Nanobody substitutions against a bacterial DUF1653 protein

Target, a bacterial DUF1653 domain-containing protein: MTEPTPAPATPPAPPEPGIYRHFKGALYEVVGTGRHSETEEPLVFYRKLYDDYSFWVRPLADFVAHVTRGEHDGPRFTRLH

Starting nanobody (VHH), 123 residues: QVQLVESGGGLAKPGGSLRLSCVATGTVSSSDIMGWYRQAPGKDRELVAEIAGLGITDYADSVKGRFTISRDDAKNAVYLQMSDLKSEDTAVYYCNIHRFTESRGTLSSEEYWGQGTRVTVSS

Folding the sequences together gives this model.
Amino acid sequence: MTEPTPAPATPPAPPEPGIYRHFKGALYEVVGTGRHSETEEPLVFYRKLYDDYSFWVRPLADFVAHVTRGEHDGPRFTRLH
Amino acid sequence: QVQLVESGGGLAKPGGSLRLSCVATGTVSSSDIMGWYRQAPGKDRELVAEIAGLGITDYADSVKGRFTISRDDAKNAVYLQMSDLKSEDTAVYYCNIHRFTESRGTLSSEEYWGQGTRVTVSS
Repeated sequence: MTEPTPAPATPPAPPEPGIYRHFKGALYEVVGTGRHSETEEPLVFYRKLYDDYSFWVRPLADFVAHVTRGEHDGPRFTRLH
Repeated sequence: QVQLVESGGGLAKPGGSLRLSCVATGTVSSSDIMGWYRQAPGKDRELVAEIAGLGITDYADSVKGRFTISRDDAKNAVYLQMSDLKSEDTAVYYCNIHRFTESRGTLSSEEYWGQGTRVTVSS
């Protein structure tokens, strides 16, 4: 008799494309999500809306994380629209 | 190195309008966030509106539909058009520039503040 296997954790929902504010105040445009070709780690693709406007990638789990930093206790990124 | 000068404050009646202006001197980029904050007596300073590069805006809920922020990068200026003024809008209004840069994954920022312009809304 095998033990029941725990159900896998539900992965976080991908963030909707749109304009996001980092908890430090900087703005970003999320353009979509994808997976790292070698590790299959889910990633969020976004554009900085400051300095050089470059495109960047961050792990999905990190993008949607709750953070506690200084006086901030809440989402790392908040969708504005 | 960046100096901000606000103007356009004053006395208004409820339902009235005012237009705040802020002109920056020094190096300002179109990618800097420009904004207006306000502080009423005995309250914390709060964001009223901000405008980023590419025309992206954000407003406090209390002013949505009544206030409009705009910028003129050729003049290094940011404006706040205030309409349908209420007594709750009485405060000192501060212009702000918030500059973000990222290098080697480190996000840093600089803020610049004006001296403030007083807005009083009373009957």

The site comprised target strand residues Ile19, Arg21, His22, Gly25 to Tyr28, Arg47, Lys48, Trp56, Leu80 and His81, with loop residues Lys24, Leu49 to Asp51 and Tyr53. Numbering ran sequentially along each chain, not by an antibody scheme. All structures and binding changes were computed, and none was measured. Each variant was made from the best design so far, called the parent sequence.

1. Owing to glutamate 102 to aspartate in CDR3, the complex was predicted to stay about as stable as before. Glu102 had hydrogen-bonded to target Tyr50 and, through its backbone, to target Asp51. The shorter aspartate only packed against Tyr50 but added a backbone bond to target Lys48, apparently an even trade. The parent sequence was kept.

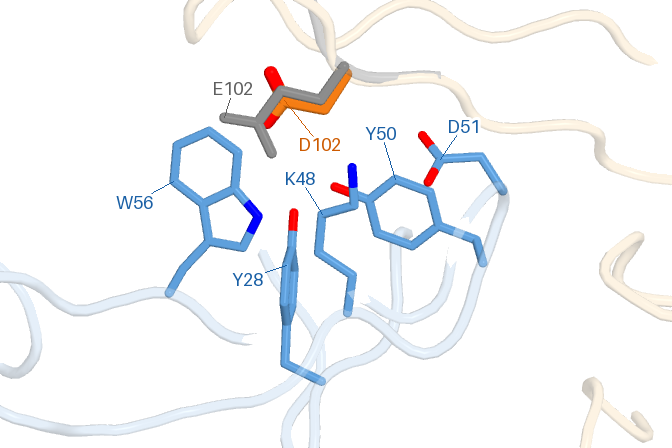
Glutamate 102 to aspartate near target Lys48, Tyr50 and Asp51, with the old side chain gray, the new one orange and target residues blue. Throughout, dashed lines are the polar contacts of just the one model drawn; the text goes by what most predictions agree on, which may be fewer bonds.

2. Carrying aspartate 58 to asparagine in CDR2, the binder was predicted to bind better than the parent sequence. The neutral amide gave up a salt bridge with target Arg21, stayed against target Leu80 and gained a hydrogen bond to target His81. Binder Glu50 also paired with Arg21, so a second acid may have been unnecessary. This variant became the parent sequence.

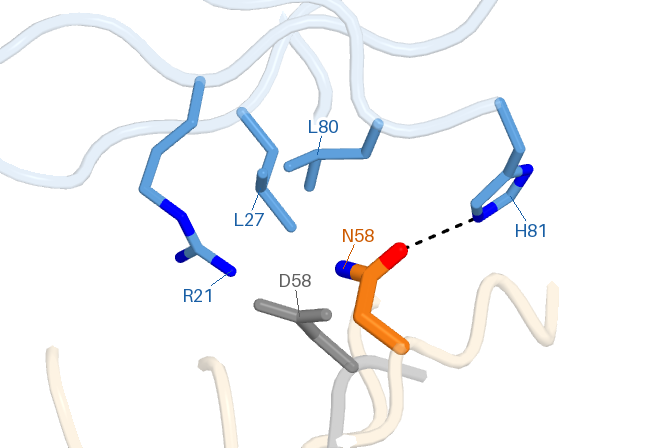
Aspartate 58 to asparagine near target Arg21, Leu80 and His81.

3. With serine 30 to tyrosine (CDR1), glycine 53 to aspartate (CDR2) and threonine 101 to glutamine (CDR3) swapped in, the nanobody ended up a weaker predicted binder. Tyr30 packed on target Tyr53 and Asp53 hydrogen-bonded to it, while position 101 remained marginal. However, binder Leu54 lost that same tyrosine, and the hydrogen bonds from binder Ser31 and Asn58 disappeared. The new contacts seemed to displace more useful ones, and all three substitutions were dropped.

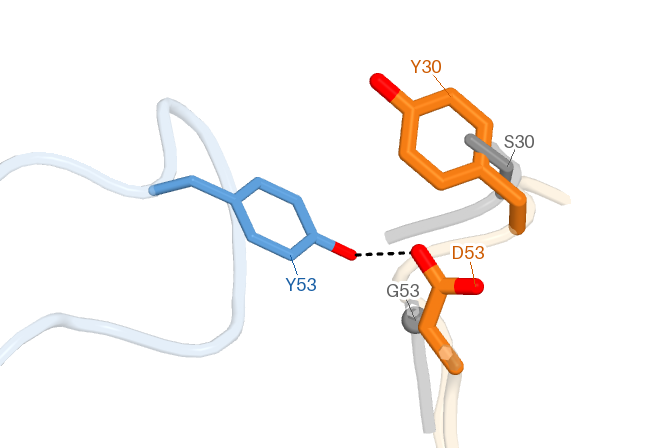
Glycine 53 to aspartate and serine 30 to tyrosine beside target Tyr53.

4. When isoleucine 56 to valine was applied in CDR2, predicted binding went up. Ile56 had rested on target Ile19 alone in this parent, whereas valine reached target Leu49 too, and binder Leu54 gained packing on target Arg47. Removing one carbon probably let the loop settle closer while staying hydrophobic. The substitution was carried forward.

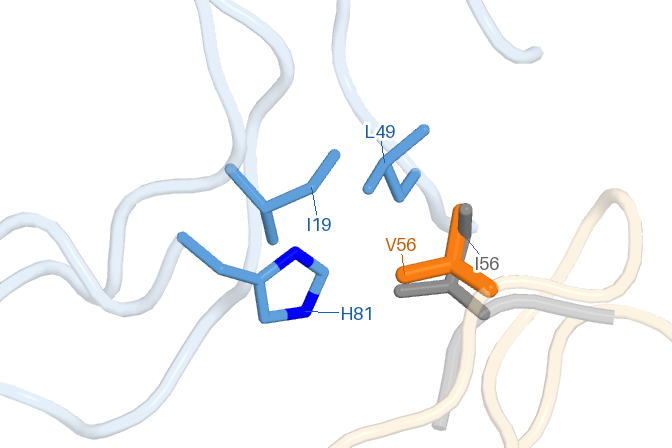
Isoleucine 56 to valine near target Ile19, Leu49 and His81.

5. The consequence of serine 31 to tyrosine in CDR1 was weakened binding in the model. Both residues packed against target Tyr50, Asp51 and Tyr53, but only serine hydrogen-bonded to the Asp51 backbone. The ring found no new partner, and its hydroxyl presumably lay too far out to replace that bond. Ser31 stayed.

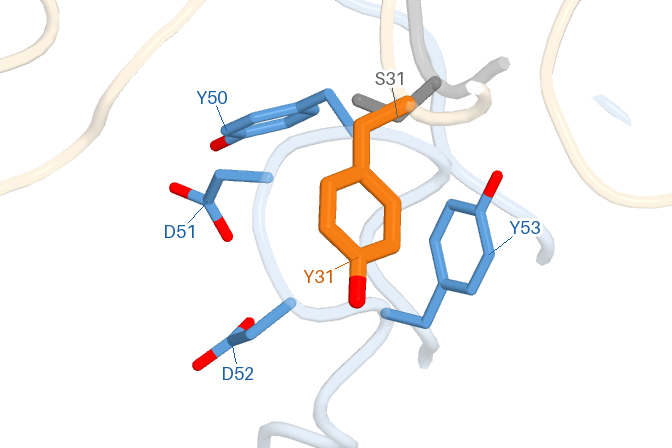
Serine 31 to tyrosine beside target Tyr50, Asp51, Asp52 and Tyr53.

6. Owing to leucine 54 to serine in CDR2, the modelled complex weakened sharply. Leucine had packed against target Arg47 and Tyr53, while serine only grazed target Leu49 and Tyr53. Binder Asn58 also lost its bond to target His81, although binder Glu50 gained contact with target Leu27. A small polar residue probably could not cover the surface that leucine had buried, and Leu54 was retained.

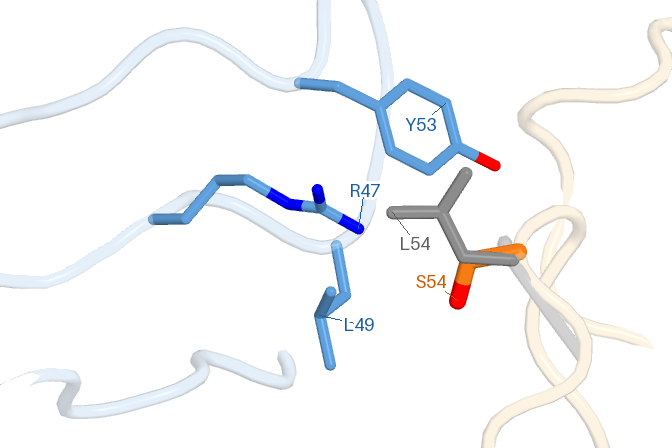
Leucine 54 to serine near target Arg47, Leu49 and Tyr53.

7. Carrying glycine 53 to alanine, the binder was expected to bind worse than the parent sequence. Glycine had lain just within reach of target Leu49 and Tyr53. The added methyl packed on Tyr53, but binder Leu54 lost both its packing partners and binder Ser31 its hydrogen bond. Even this small side chain appeared to push the loop out of place, and it was not kept.

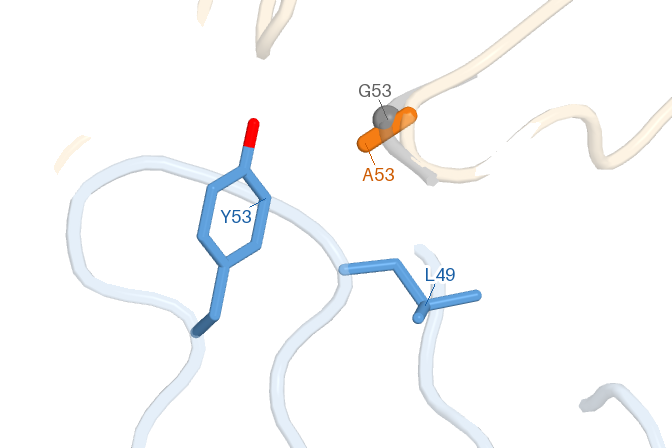
Glycine 53 to alanine beside target Leu49 and Tyr53.

8. With glycine 53 to tyrosine swapped in, the nanobody ended up a far weaker predicted binder. The model could not place it reliably, so no new contacts could be read. Together with the alanine and aspartate results, this suggested that the position needed glycine's small size or backbone flexibility. Gly53 remained.

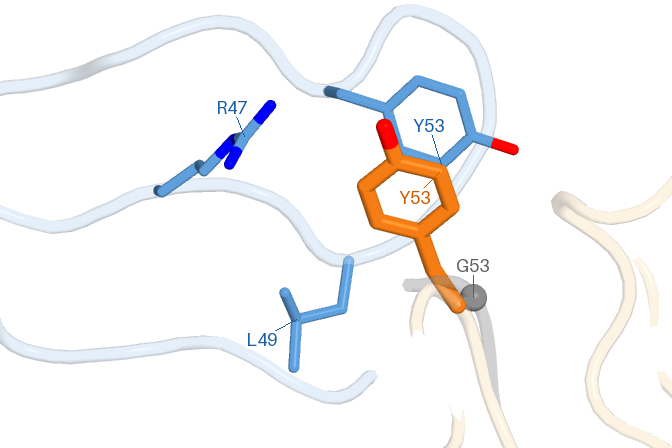
Glycine 53 to tyrosine with target Arg47, Leu49 and Tyr53.

9. When isoleucine 33 to glutamine (CDR1), glutamate 102 to lysine and serine 103 to glycine (both CDR3) were applied, computed binding went up. Ile33 had only packed on target Leu27. Glutamine kept that contact, added target Ala26 and hydrogen-bonded to the backbone of target Gly25 and Leu27, as suits an amide beside a strand. Lys102 gave up the salt bridge that Glu102 made with target Lys48 in this parent, but packed on target Lys48, Tyr50 and Trp56 and made backbone bonds to Lys48 and Asp51. Gly103 merely brushed Trp56.

Elsewhere, binder Glu50 and Ala52 gained packing on target Leu27, binder Gly53 formed a backbone-to-backbone bond with target Leu49, and binder Asn58 lost its bond to target His81. No substitution could be credited alone, and all three entered the parent sequence.

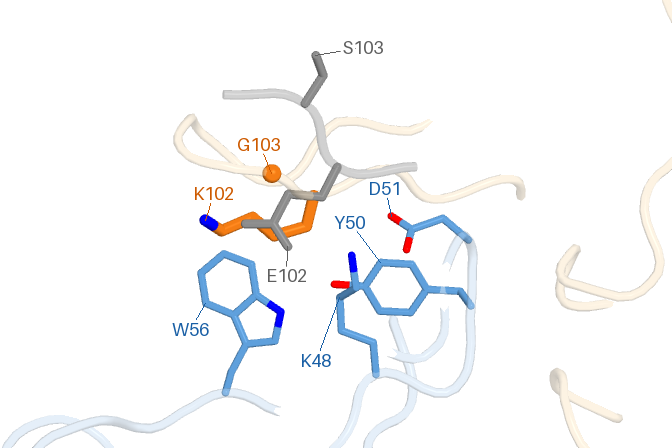
Glutamate 102 to lysine and serine 103 to glycine near target Lys48, Tyr50, Asp51 and Trp56.

10. The consequence of glutamine 33 to asparagine, leucine 54 to valine and leucine 107 to serine (CDR3) was weakened predicted binding. Asn33 lost the bonds to the target backbone, and Val54 kept target Tyr53 but not Arg47. Ser107 made no lasting contact where leucine had covered target His22, Lys24, Ala26 and Tyr50. Binder Ala52, Gly53 and Phe100 lost contacts too. Each shorter side chain probably lacked reach, though their shares were unknown, and none was kept.

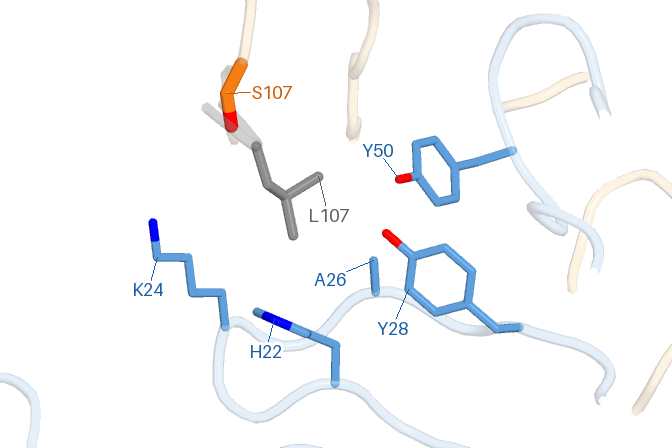
Leucine 107 to serine near target His22, Lys24, Ala26 and Tyr50.

11. Owing to alanine 52 to leucine (CDR2), asparagine 58 back to aspartate and phenylalanine 100 to isoleucine (CDR3), the predicted complex weakened greatly, with no dependable binding arrangement. Ala52 had sat against target Leu27, where leucine may have been too large. Phe100 had spanned target Lys24, Gly25, Ala26 and Tyr50, which a branched chain might cover less well than a flat ring. Asp58 had already proved less favorable alone. The causes could not be separated, and the variant was discarded.

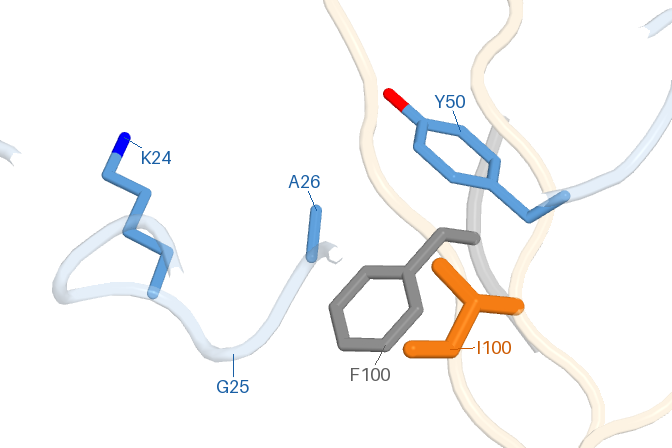
Phenylalanine 100 to isoleucine with target Lys24, Gly25, Ala26 and Tyr50.

12. Carrying leucine 54 to glycine, threonine 57 to valine and asparagine 58 to glycine, all in CDR2, the binder was predicted to bind far worse than the parent sequence. Val57 preserved the backbone bond to target His81, but the glycines gave up packing on target Arg47, Tyr53 and Leu80. Binder Gln33 lost target Ala26, and binder Gly53 its bond to target Leu49. Stripping two side chains likely left the loop loose and poorly packed. The parent sequence stood.

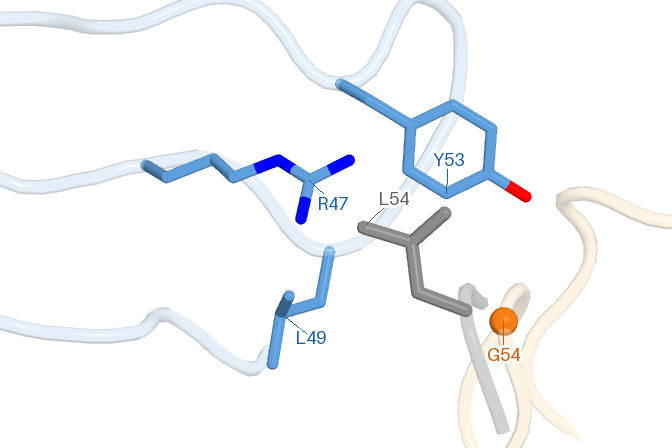
Leucine 54 to glycine near target Arg47, Leu49 and Tyr53.

13. With methionine 34 to lysine swapped into CDR1, the nanobody ended up binding much like the parent sequence in the model. Neither residue made consistent contact with the target, which probably explained why the added charge mattered little. Met34 was kept.

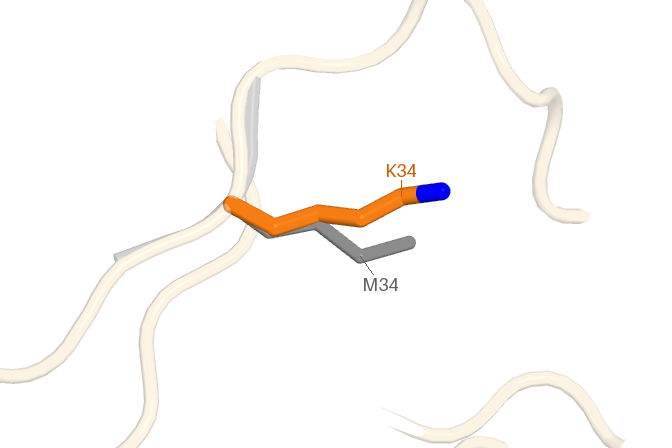
Methionine 34 to lysine, with no target residue close enough to draw.

14. When serine 30 to tyrosine, leucine 54 to methionine and threonine 57 to isoleucine were applied, predicted binding went down steeply, and no trustworthy complex emerged. Ser30 had scarcely met target Tyr53, and Thr57 had bound target His81 through its backbone. Flexible methionine may have fitted target Arg47 and Tyr53 less well than leucine, but no contacts were available to establish a cause. The variant was set aside.

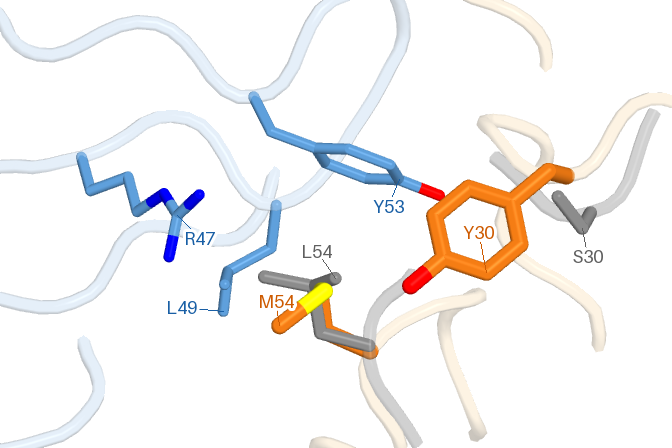
Leucine 54 to methionine and serine 30 to tyrosine, laid onto the earlier design's pose, with target Arg47, Leu49 and Tyr53.

15. The consequence of threonine 101 to serine was essentially preserved binding in the model. Both residues only skimmed target Tyr50 and Asp51, so the lost methyl apparently contributed little. Thr101 stayed.

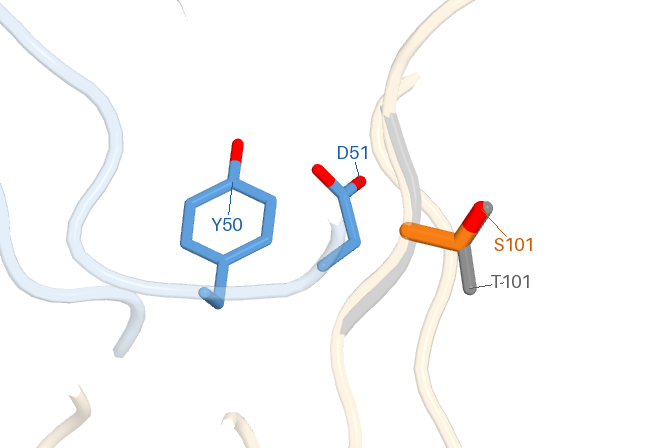
Threonine 101 to serine near target Tyr50 and Asp51.

16. Owing to valine 56 to tyrosine, the modelled complex weakened. Tyrosine packed on target Ile19 and Leu49 as valine had, but binder Leu54 lost target Arg47. That contact had also been absent with isoleucine, suggesting that bulk here held the loop away. Val56 was retained.

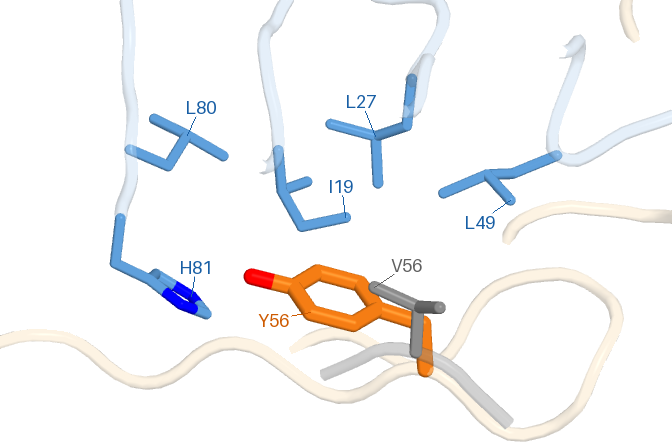
Valine 56 to tyrosine near target Ile19, Leu27, Leu49, Leu80 and His81.

The best design was variant 9, carrying Gln33, Val56, Asn58, Lys102 and Gly103. It was predicted to bind far better than the starting nanobody, with a confidently modelled interface.

Final sequence: QVQLVESGGGLAKPGGSLRLSCVATGTVSSSDQMGWYRQAPGKDRELVAEIAGLGVTNYADSVKGRFTISRDDAKNAVYLQMSDLKSEDTAVYYCNIHRFTKGRGTLSSEEYWGQGTRVTVSS

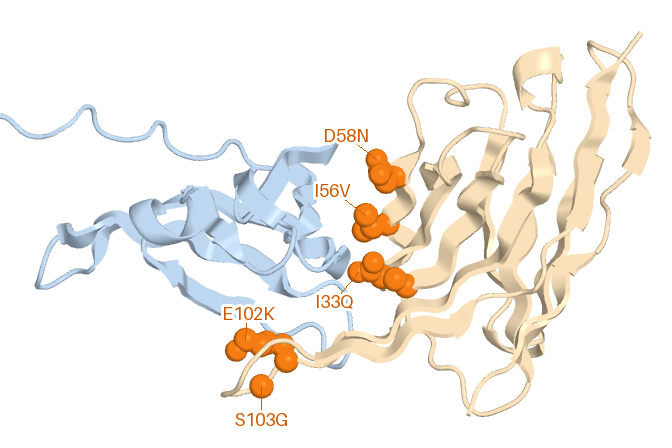
The final complex, with the target pale blue, the binder pale orange and side chains that differ from the start as orange spheres.

Against this target, the predictions favored a close-fitting CDR2: glycine at 53 beside target Leu49, leucine at 54 on target Arg47 and Tyr53, and compact valine at 56 on target Ile19 and Leu49. Neutral asparagine was preferred at 58 by target Leu80, while binder Glu50 paired with target Arg21. In CDR1, they favored serine at 31 for bonding to the target Asp51 backbone.

Support for the remaining choices came from combined substitutions. These were glutamine at 33 reaching the backbone of target Gly25 and Leu27, small alanine at 52, lysine at 102 along target Lys48 and Trp56, and hydrophobic Phe100 and Leu107 over target Lys24, Ala26 and Tyr50. The predictions argued against any side chain at binder position 53, bulky rings at 31 or 56, and trimming Leu54.